Scientist: The target is the putative tail fiber protein gp53-like C-terminal domain-containing protein from Fusobacterium mortiferum.

Target sequence: MDNLIRINSDINTNILIKTGIFNSKVASGEENTIFFETPFPYKCIAVLVVDSGTSGVAITSWKIHATPTRTSFRAYYTNVQGNASSPYLTYLAIGY

Starting antibody Fv: VH: QVQLVQSGGEVKKPGASVKVSCKASGYPIEESDISWVRQAPGQGLEWMGWIEPGDGKTKYAQKVQGRVSMTIDTHTSTANMELRSLRSDDTAVYYCAKLKFYAYGNGDGYWIDVWGQGTTVTVSS VL: DVVMTQSPLSLPVTLGQPASISCRSSQSLLIGGGVNILSWFQQRPGQSPRRLIYKASNRDSGVPDRFSGSGSGTDFTLKISRVEAEDVGVYYCMQGLQEPYTFGGGTKVEIK

This is the structural model for those sequences.
Amino acid sequence: MDNLIRINSDINTNILIKTGIFNSKVASGEENTIFFETPFPYKCIAVLVVDSGTSGVAITSWKIHATPTRTSFRAYYTNVQGNASSPYLTYLAIGY
Amino acid sequence: QVQLVQSGGEVKKPGASVKVSCKASGYPIEESDISWVRQAPGQGLEWMGWIEPGDGKTKYAQKVQGRVSMTIDTHTSTANMELRSLRSDDTAVYYCAKLKFYAYGNGDGYWIDVWGQGTTVTVSS
Amino acid sequence: DVVMTQSPLSLPVTLGQPASISCRSSQSLLIGGGVNILSWFQQRPGQSPRRLIYKASNRDSGVPDRFSGSGSGTDFTLKISRVEAEDVGVYYCMQGLQEPYTFGGGTKVEIK
């Protein structure tokens, strides 16, 4: 996939899109720091996350905590039903 | 091991400014907010504010609002706190502290995970 | 602001005997799941504070099991089952639920 997108003609740099999957190793309500494989050169503008767990009995809700950095974002999950057995998220990050 | 190592003590005159540095090691500084807490001689602990590592969003305690600036430089893993227009009642030991976040349902909060060793600032004529 | 009130202010204790420190908050510190956003710190003479307890009752790594925390909502207790000479110092509770984050006034533990 081409990582080069121009969204605003006033920007002298390319907009980059980064994606990935993350499996939490900490308990519900505890914060994870998710590092991008490579940092954004200047800034991460936004991160969107969705639950991508495969558990049949647990539904997790992922939330972003704080603003992202060039290198990472912070997120945590809460169980909406029962304990999560596979607390995964998929993320989409946009920056430059 | 997770550490916060602060700059050395300082003696200042009223009206001057002081800048206290706090270097994080043993963890990526991006992982948590940094809080600043001070302790006047023989007194308890007073929260001064926090800063998040991303865009440098801050919250300052009302008592120091307008006189304090906090920054985090993720390249050097260093947090700084500057207090301006110093008064004699700003004499204290200043601590940086690593915050840890917790959430459950619609509630959330923080606690201090790790303290720096403290920096003594003395404000005298 | 959430006011944190500790008692007693001074606690002389005989070596090897139990000690108990009370902390009350002006507002409930309980969030969902039975979690209280309350911490206990120890400050030995001439040192920075050290965390002993978080979430009201969880002992931090490396803290001796003679330290225990209990309580919920507005009333919290730190107990030392058998005071040792190294336990001398000032103990603080802290709430992290609502800004400004606030500390109790401290309890000075000393060997009598």
């Amino acid at each position: 996939m081409d990582n080069l997108i121009r969204i605003n003609s006033d920007i002298n740099t390319n907009i980059l899109i980064k994606t990935g999957i993350f499996n939490s190793k900490v308990a519900s309500g505890e914060e994870n720091t998710i590092f991008f494989e490579t940092p954004f050169p200047y800034k991460c503008i936004a991160v969107l996350v969705v639950d991508s767990g495969t558990s049949g009995v647990a539904i997790t809700s992922w939330k972003i905590h704080a603003t992202p950095t060039r290198t990472s974002f912070r997120a945590y999950y809460t169980n909406v039903q029962g304990n999560a057995s596979s607390p995964y998220l998929t993320y989409l990050a946009i920056g430059y | 091991q997770v550490q916060l190592v602060q700059s050395g003590g300082e003696v200042k005159k009223p009206g001057a400014s002081v800048k206290v540095s706090c270097k994080a090691s043993g963890y990526p500084i991006e992982e948590s907010d940094i809080s600043w807490v001070r302790q006047a001689p023989g007194q308890g602990l007073e929260w001064m504010g926090w800063i998040e590592p991303g865009d440098g969003k801050t919250k300052y305690a009302q008592k120091v609002q307008g006189r304090v600036s906090m920054t985090i430089d993720t390249h050097t893993s260093t947090a700084n706190m500057e207090l301006r227009s110093l008064r004699s009642d700003d004499t204290a030991v200043y601590y940086c502290a690593k915050l840890k976040f917790y959430a459950y349902g619609n509630g959330d909060g923080y606690w201090i995970d790790v303290w720096g060793q403290g920096t003594t600032v003395t404000v005298s004529s | 602001d959430v006011v944190m009130t500790q008692s007693p202010l001074s606690l002389p204790v005989t070596l090897g005997q139990p000690a108990s420190i009370s902390c009350r908050s002006s507002q409930s510190l309980l969030i969902g799941g039975g979690v209280n956003i309350l911490s206990w710190f120890q400050q030995r003479p001439g040192q920075s504070p050290r965390r002993l307890i978080y979430k009201a009752s969880n002992r931090d790594s490396g803290v001796p099991d003679r330290f225990s925390g209990s309580g919920s909502g507005t009333d919290f207790t730190l107990k030392i089952s058998r005071v040792e000479a190294e336990d001398v110092g000032v103990y603080y509770c802290m709430q992290g639920l609502q800004e400004p984050y606030t500390f109790g006034g401290g309890t000075k533990v000393e060997i009598k």

The structures and binding effects here are all computed predictions, and experiments might show something different.

With each chain numbered sequentially, what does the heavy chain (HC) swap G107E do?

Colleague: Predicted affinity increases, and this variant becomes the parent sequence. Neither glycine nor glutamate at this CDR-H3 position holds a steady contact with the target. Nearby, however, HC Tyr104 now rests against target Thr78, and the HC Gly105 backbone hydrogen-bonds to target Tyr76 and Thr78, while HC Pro53 loses its packing against target Thr69. Replacing a flexible glycine may favor a loop shape that fits better.

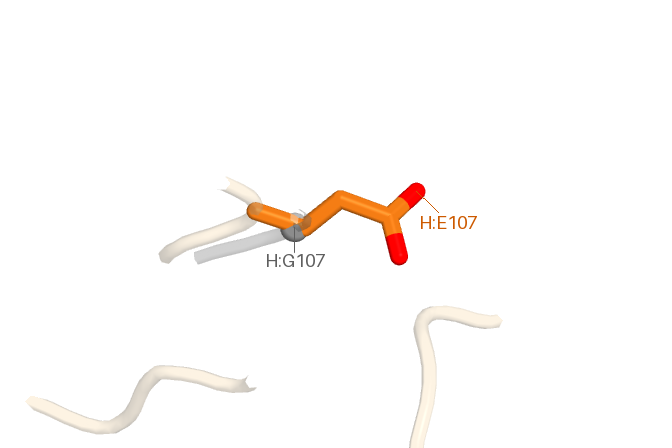
HC G107E, with the old residue gray and the new one orange; target residues, blue in close-ups, are too distant to appear here. In every panel, a dashed line is a polar contact in that particular model; a bond that most other predictions lack is treated as absent in the text.

Scientist: What about HC F101K, in the same loop?

Colleague: Predicted affinity falls sharply. HC Phe101 lies against target Glu31, His65 and Tyr76, whereas lysine keeps Glu31 and His65 but misses Tyr76. HC Glu52 also loses its hydrogen bonds to target Thr67, and HC Glu30 its packing against target Thr69, although the HC Glu31 backbone gains a bond to target Thr33. A flexible, charged chain seems a poor substitute for a flat ring, even beside a glutamate.

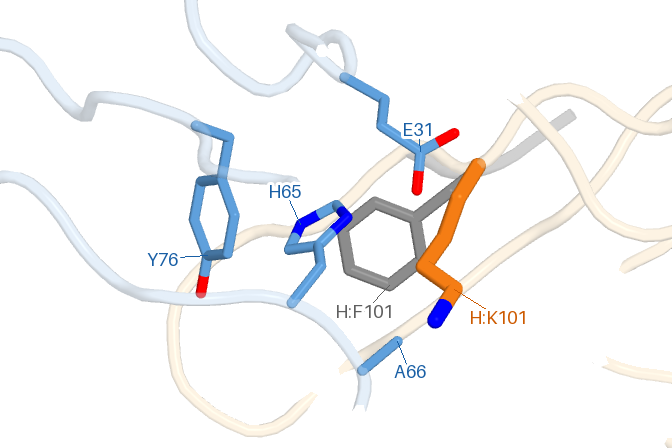
HC F101K with target Glu31, His65, Ala66 and Tyr76.

Scientist: And HC F101W?

Colleague: The modelled interaction gets weaker. Tryptophan touches the same target residues as phenylalanine, but HC Tyr110 no longer packs against target His65. The larger ring may disturb the way these binder residues share the histidine.

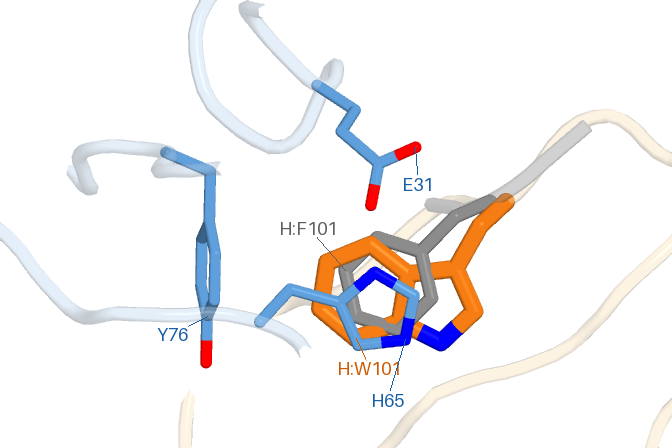
HC F101W with target Glu31, His65 and Tyr76.

Scientist: How does HC S32R/D55N/A103R/Y104E fare?

Colleague: It is expected to be a much weaker binder. In the parent sequence, HC Ser32 in CDR-H1 grazes target Arg74, and HC Asp55 in CDR-H2 hydrogen-bonds to target Thr67. HC Ala103 bonds backbone to backbone with target Gly29 and touches target Tyr76, while HC Tyr104 meets target Thr78. The variant cannot be placed reliably, so its contacts are unknown. Arginine might crowd the alanine's site, but no swap can be singled out.

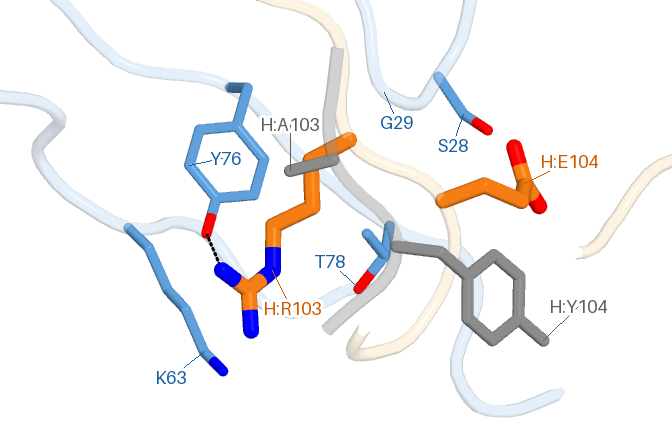
HC A103R/Y104E with target Ser28, Gly29, Lys63, Tyr76 and Thr78.

Scientist: What happens with HC F101Y/Y110L?

Colleague: There is a large decrease in predicted affinity. HC Tyr101 keeps target Glu31 and His65 but loses Tyr76. HC Tyr110 both packs against and hydrogen-bonds to target His65, whereas leucine, shorter and without a hydroxyl, makes no lasting contact. The bonds from HC Gly105 to target Tyr76 and from HC Asn106 to target Lys63 also disappear. Either swap, or both, could be unsettling CDR-H3.

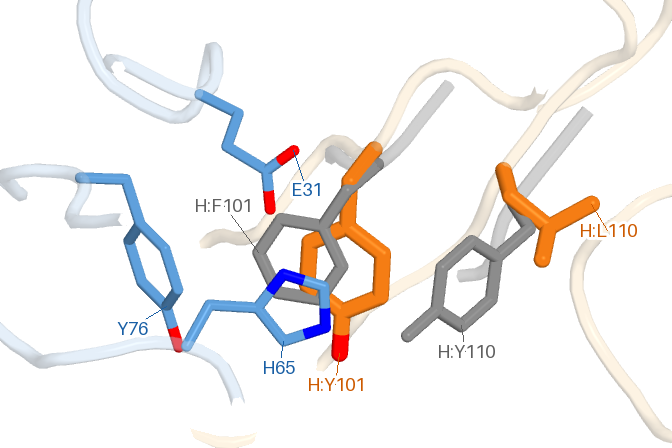
HC F101Y/Y110L with target Glu31, His65 and Tyr76.

Scientist: What does HC Y102H/G105A do?

Colleague: The modelled interaction gets far weaker, and no trustworthy bound structure emerges. In the parent sequence, HC Tyr102 lies against target Gly29, and the HC Gly105 backbone bonds to target Tyr76 and Thr78. Glycine permits close approaches and backbone angles that alanine does not, which could matter here, but the histidine may contribute too.

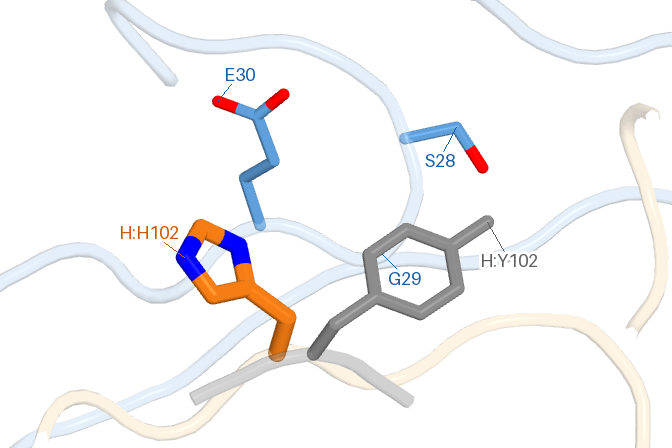
HC Y102H with target Ser28, Gly29 and Glu30.

Scientist: And HC S32G/E52D/A103G/N106Y?

Colleague: Predicted affinity decreases. HC Glu52 in CDR-H2 touches target Ala66 and hydrogen-bonds to both the backbone and side chain of target Thr67. The shorter aspartate trades these for a salt bridge with target Arg74. HC Tyr106 only brushes target Lys63, where asparagine makes a hydrogen bond. HC Gly103 keeps the bond to target Gly29 but loses alanine's contact with Tyr76, and HC Gly32, like serine, hardly reaches target Arg74. The lost hydrogen bonds plausibly outweigh the new charge pair.

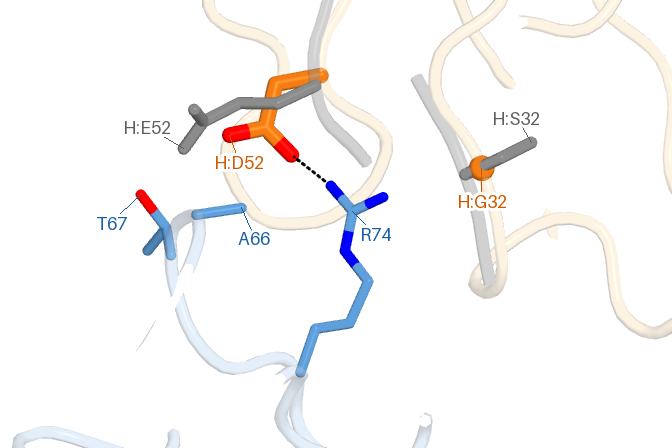
HC S32G/E52D with target Ala66, Thr67 and Arg74.

Scientist: What comes of HC A103G/N106D?

Colleague: Predicted affinity rises, and both swaps join G107E in the parent sequence. HC Asp106 forms a salt bridge with target Lys63 in place of asparagine's hydrogen bond, adding a complementary charge at almost the same size. HC Gly103 again keeps target Gly29 and gives up Tyr76, and HC Asp55 loses its hydrogen bond to target Thr67. The salt bridge is an appealing explanation, though neither swap is tested alone.

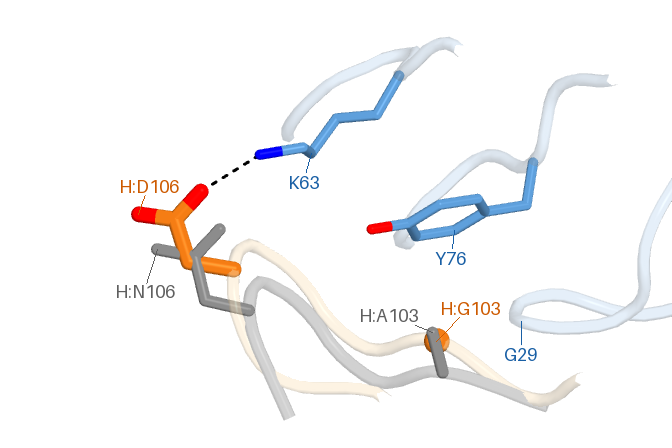
HC A103G/N106D with target Gly29, Lys63 and Tyr76.

Scientist: How about HC P28I/S32G, in CDR-H1?

Colleague: Predicted affinity is about the same, so the parent sequence stays. HC Ile28 sits against target Phe35 as proline does, each offering the ring a nonpolar surface. HC position 32 remains on the fringe of target Arg74 with either residue.

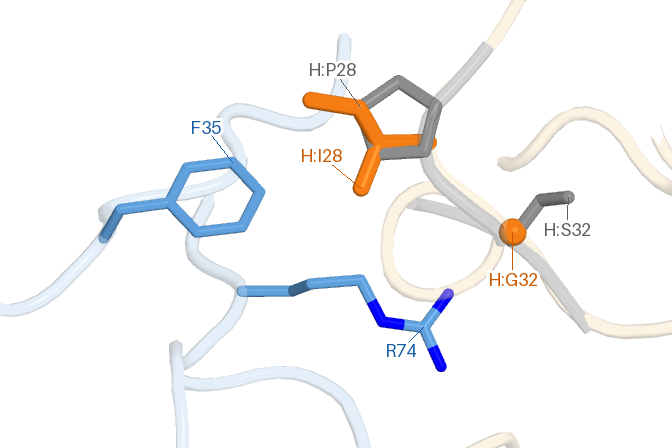
HC P28I/S32G with target Phe35 and Arg74.

Scientist: What is the result of HC E31P/F101D?

Colleague: This variant is expected to be a far weaker binder, and its position on the target is uncertain. In the parent sequence, HC Glu31 rests on target Thr33, and HC Phe101 on target Glu31, His65 and Tyr76. Aspartate would remove the ring and bring a negative charge near that target glutamate, while proline could distort CDR-H1. Their effects cannot be separated.

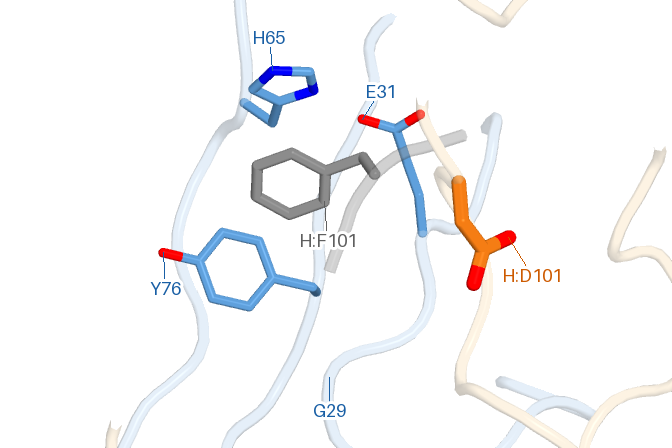
HC F101D laid onto the parent sequence's pose, with target Gly29, Glu31, His65 and Tyr76.

Scientist: And HC D33F/P53Y/G54E/Y102R?

Colleague: Predicted affinity falls steeply, with no dependable pose to inspect. Phenylalanine cannot preserve the salt bridge from HC Asp33 to target Arg74. HC Pro53 and Gly54, which skim target Thr69, both become bulkier, and arginine replaces the HC Tyr102 ring beside target Gly29. Lost charge pairing and crowding are both possible causes.

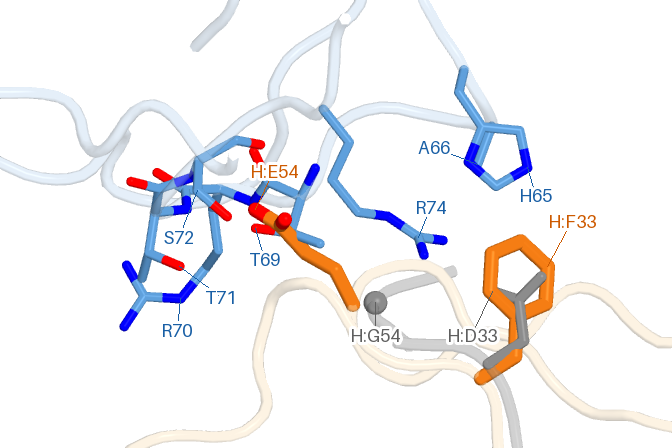
HC D33F/G54E laid onto the parent sequence's pose, with target residues including His65, Thr69 and Arg74.

Scientist: How does HC S32R/Y104W compare?

Colleague: The modelled interaction gets weaker. HC Trp104 packs against target Thr78 as tyrosine does. HC Arg32 makes only glancing contact with target Glu31, Thr33 and Arg74, where serine grazes just Arg74. HC Glu31 even gains packing against target Phe35, and HC Gly105 a backbone bond to target Lys63. Arginine near another arginine may be unfavorable, but the contacts do not clearly explain the decline.

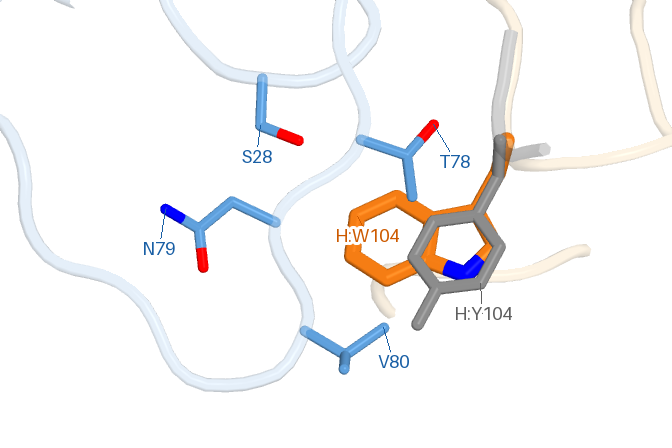
HC Y104W with target Ser28, Thr78, Asn79 and Val80.

Scientist: What about HC S32G alone?

Colleague: Predicted affinity is essentially unchanged, and the swap is not kept. Serine and glycine both scarcely meet target Arg74, and new packing between HC Glu30 and target Phe35 brings no evident benefit. The serine hydroxyl appears dispensable.

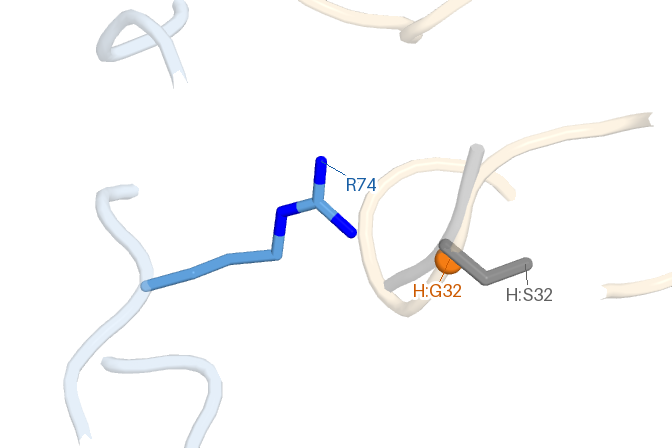
HC S32G with target Arg74.

Scientist: What happens with HC S32Q/F101V/Y102F/G105L?

Colleague: Predicted affinity decreases greatly, and the complex is too uncertain to read new contacts from. Valine lacks the ring that HC Phe101 sets against target Glu31, His65 and Tyr76. Leucine adds bulk where the HC Gly105 backbone approaches target Tyr76 and Thr78. Both are reasonable suspects, although the swaps at HC Ser32, near target Arg74, and HC Tyr102, against target Gly29, cannot be excluded.

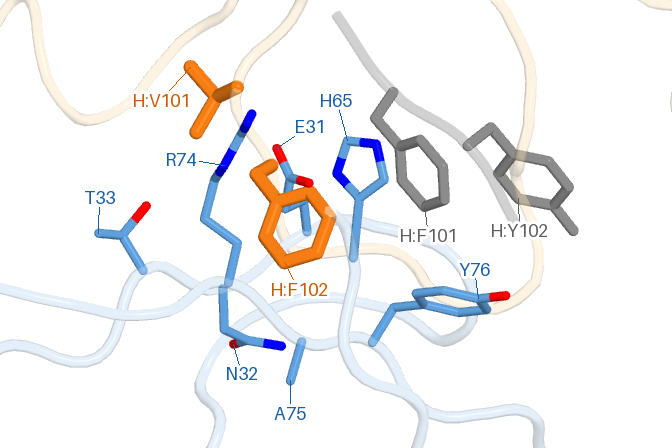
HC F101V/Y102F laid onto the parent sequence's pose, with target residues including Glu31, His65 and Tyr76.

Scientist: And HC E31N/Y102F?

Colleague: The modelled interaction holds about steady, and the parent sequence is retained. HC Asn31 keeps glutamate's packing against target Thr33 and adds a hydrogen bond to it. HC Phe102 lies against target Gly29 as tyrosine does, suggesting that the ring matters more than its hydroxyl.

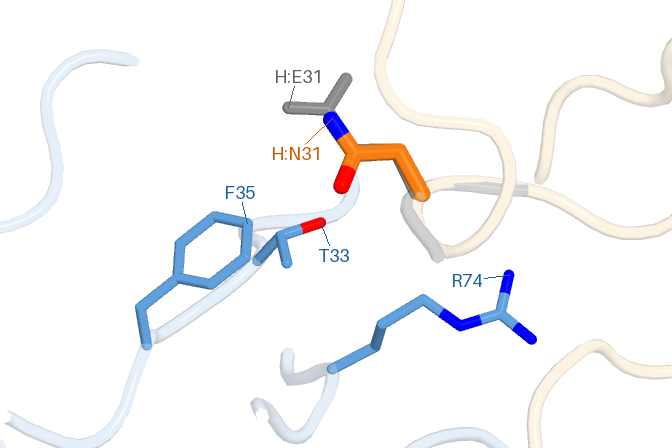
HC E31N with target Thr33, Phe35 and Arg74.

Scientist: What does HC P28I/K57E/D108G/W111F do?

Colleague: It is expected to be a stronger binder and becomes the parent sequence. HC Ile28 keeps proline's contact with target Phe35, and HC Glu57 in CDR-H2, like lysine, only skims target Thr67. HC positions 108 and 111 in CDR-H3 have no persistent target contact before or after. Elsewhere, HC Tyr102 gains packing against target Glu30, while HC Phe101 loses target Glu31. These contacts leave the gain largely unexplained. Altered loop shape or charge distribution may contribute, but no individual swap can take the credit.

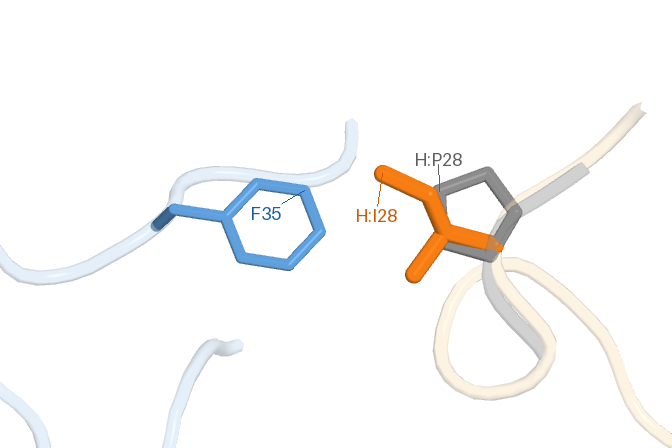
HC P28I with target Phe35.

Scientist: Which design is best overall?

Colleague: The one carrying HC P28I/K57E/A103G/N106D/G107E/D108G/W111F, with the light chain (LC) unchanged. It is expected to be a much stronger binder than the starting antibody, and its interface is predicted with confidence.

Its sequence is: VH: QVQLVQSGGEVKKPGASVKVSCKASGYIIEESDISWVRQAPGQGLEWMGWIEPGDGETKYAQKVQGRVSMTIDTHTSTANMELRSLRSDDTAVYYCAKLKFYGYGDEGGYFIDVWGQGTTVTVSS VL: DVVMTQSPLSLPVTLGQPASISCRSSQSLLIGGGVNILSWFQQRPGQSPRRLIYKASNRDSGVPDRFSGSGSGTDFTLKISRVEAEDVGVYYCMQGLQEPYTFGGGTKVEIK

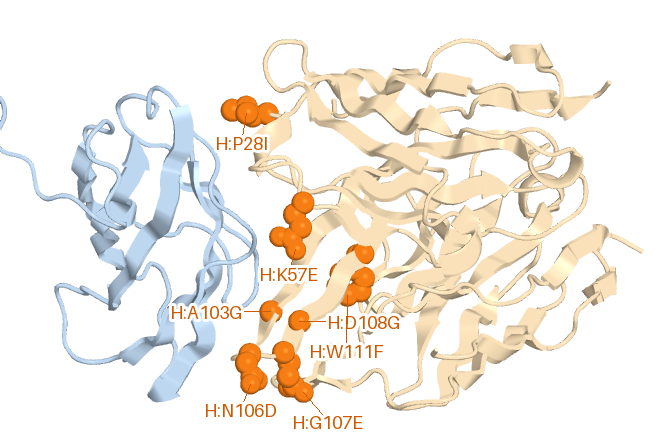
The whole final complex, with the target pale blue, the binder pale orange and side chains that differ from the start as orange spheres.

Scientist: What does this target want from a binder?

Colleague: The predictions favor an aromatic CDR-H3 with small residues between the rings. HC Phe101 fits against target His65 and Tyr76, and HC Tyr110 offers target His65 both a ring and a hydrogen bond. HC position 102 appears to accept tyrosine or phenylalanine against target Gly29, and HC Tyr104 covers target Thr78. HC Gly103 and Gly105 supply backbone bonds, the former to target Gly29 and the latter to target Tyr76 and Thr78. Glutamate is favored over glycine at HC position 107, probably through an indirect effect.

Around that loop, the favored designs keep well-placed charged and polar groups: HC Asp33 with target Arg74, HC Glu52 with target Thr67, HC Glu30 with target Thr71, and LC Lys55 with target Glu30. HC Asp55 also pairs with target Lys43 in the final design. HC Asp106 can pair with target Lys63, though that bridge is not among the final design's steady contacts. At HC position 28, either proline or isoleucine suits target Phe35.

The predictions argue most directly against replacing HC Phe101, since even tryptophan lowers predicted affinity. With less certainty, because these swaps come in combinations, they discourage enlarging HC Gly105, putting arginine at HC positions 32 or 103, shortening HC Glu52, and removing the HC Asp33 charge or the HC Tyr110 ring.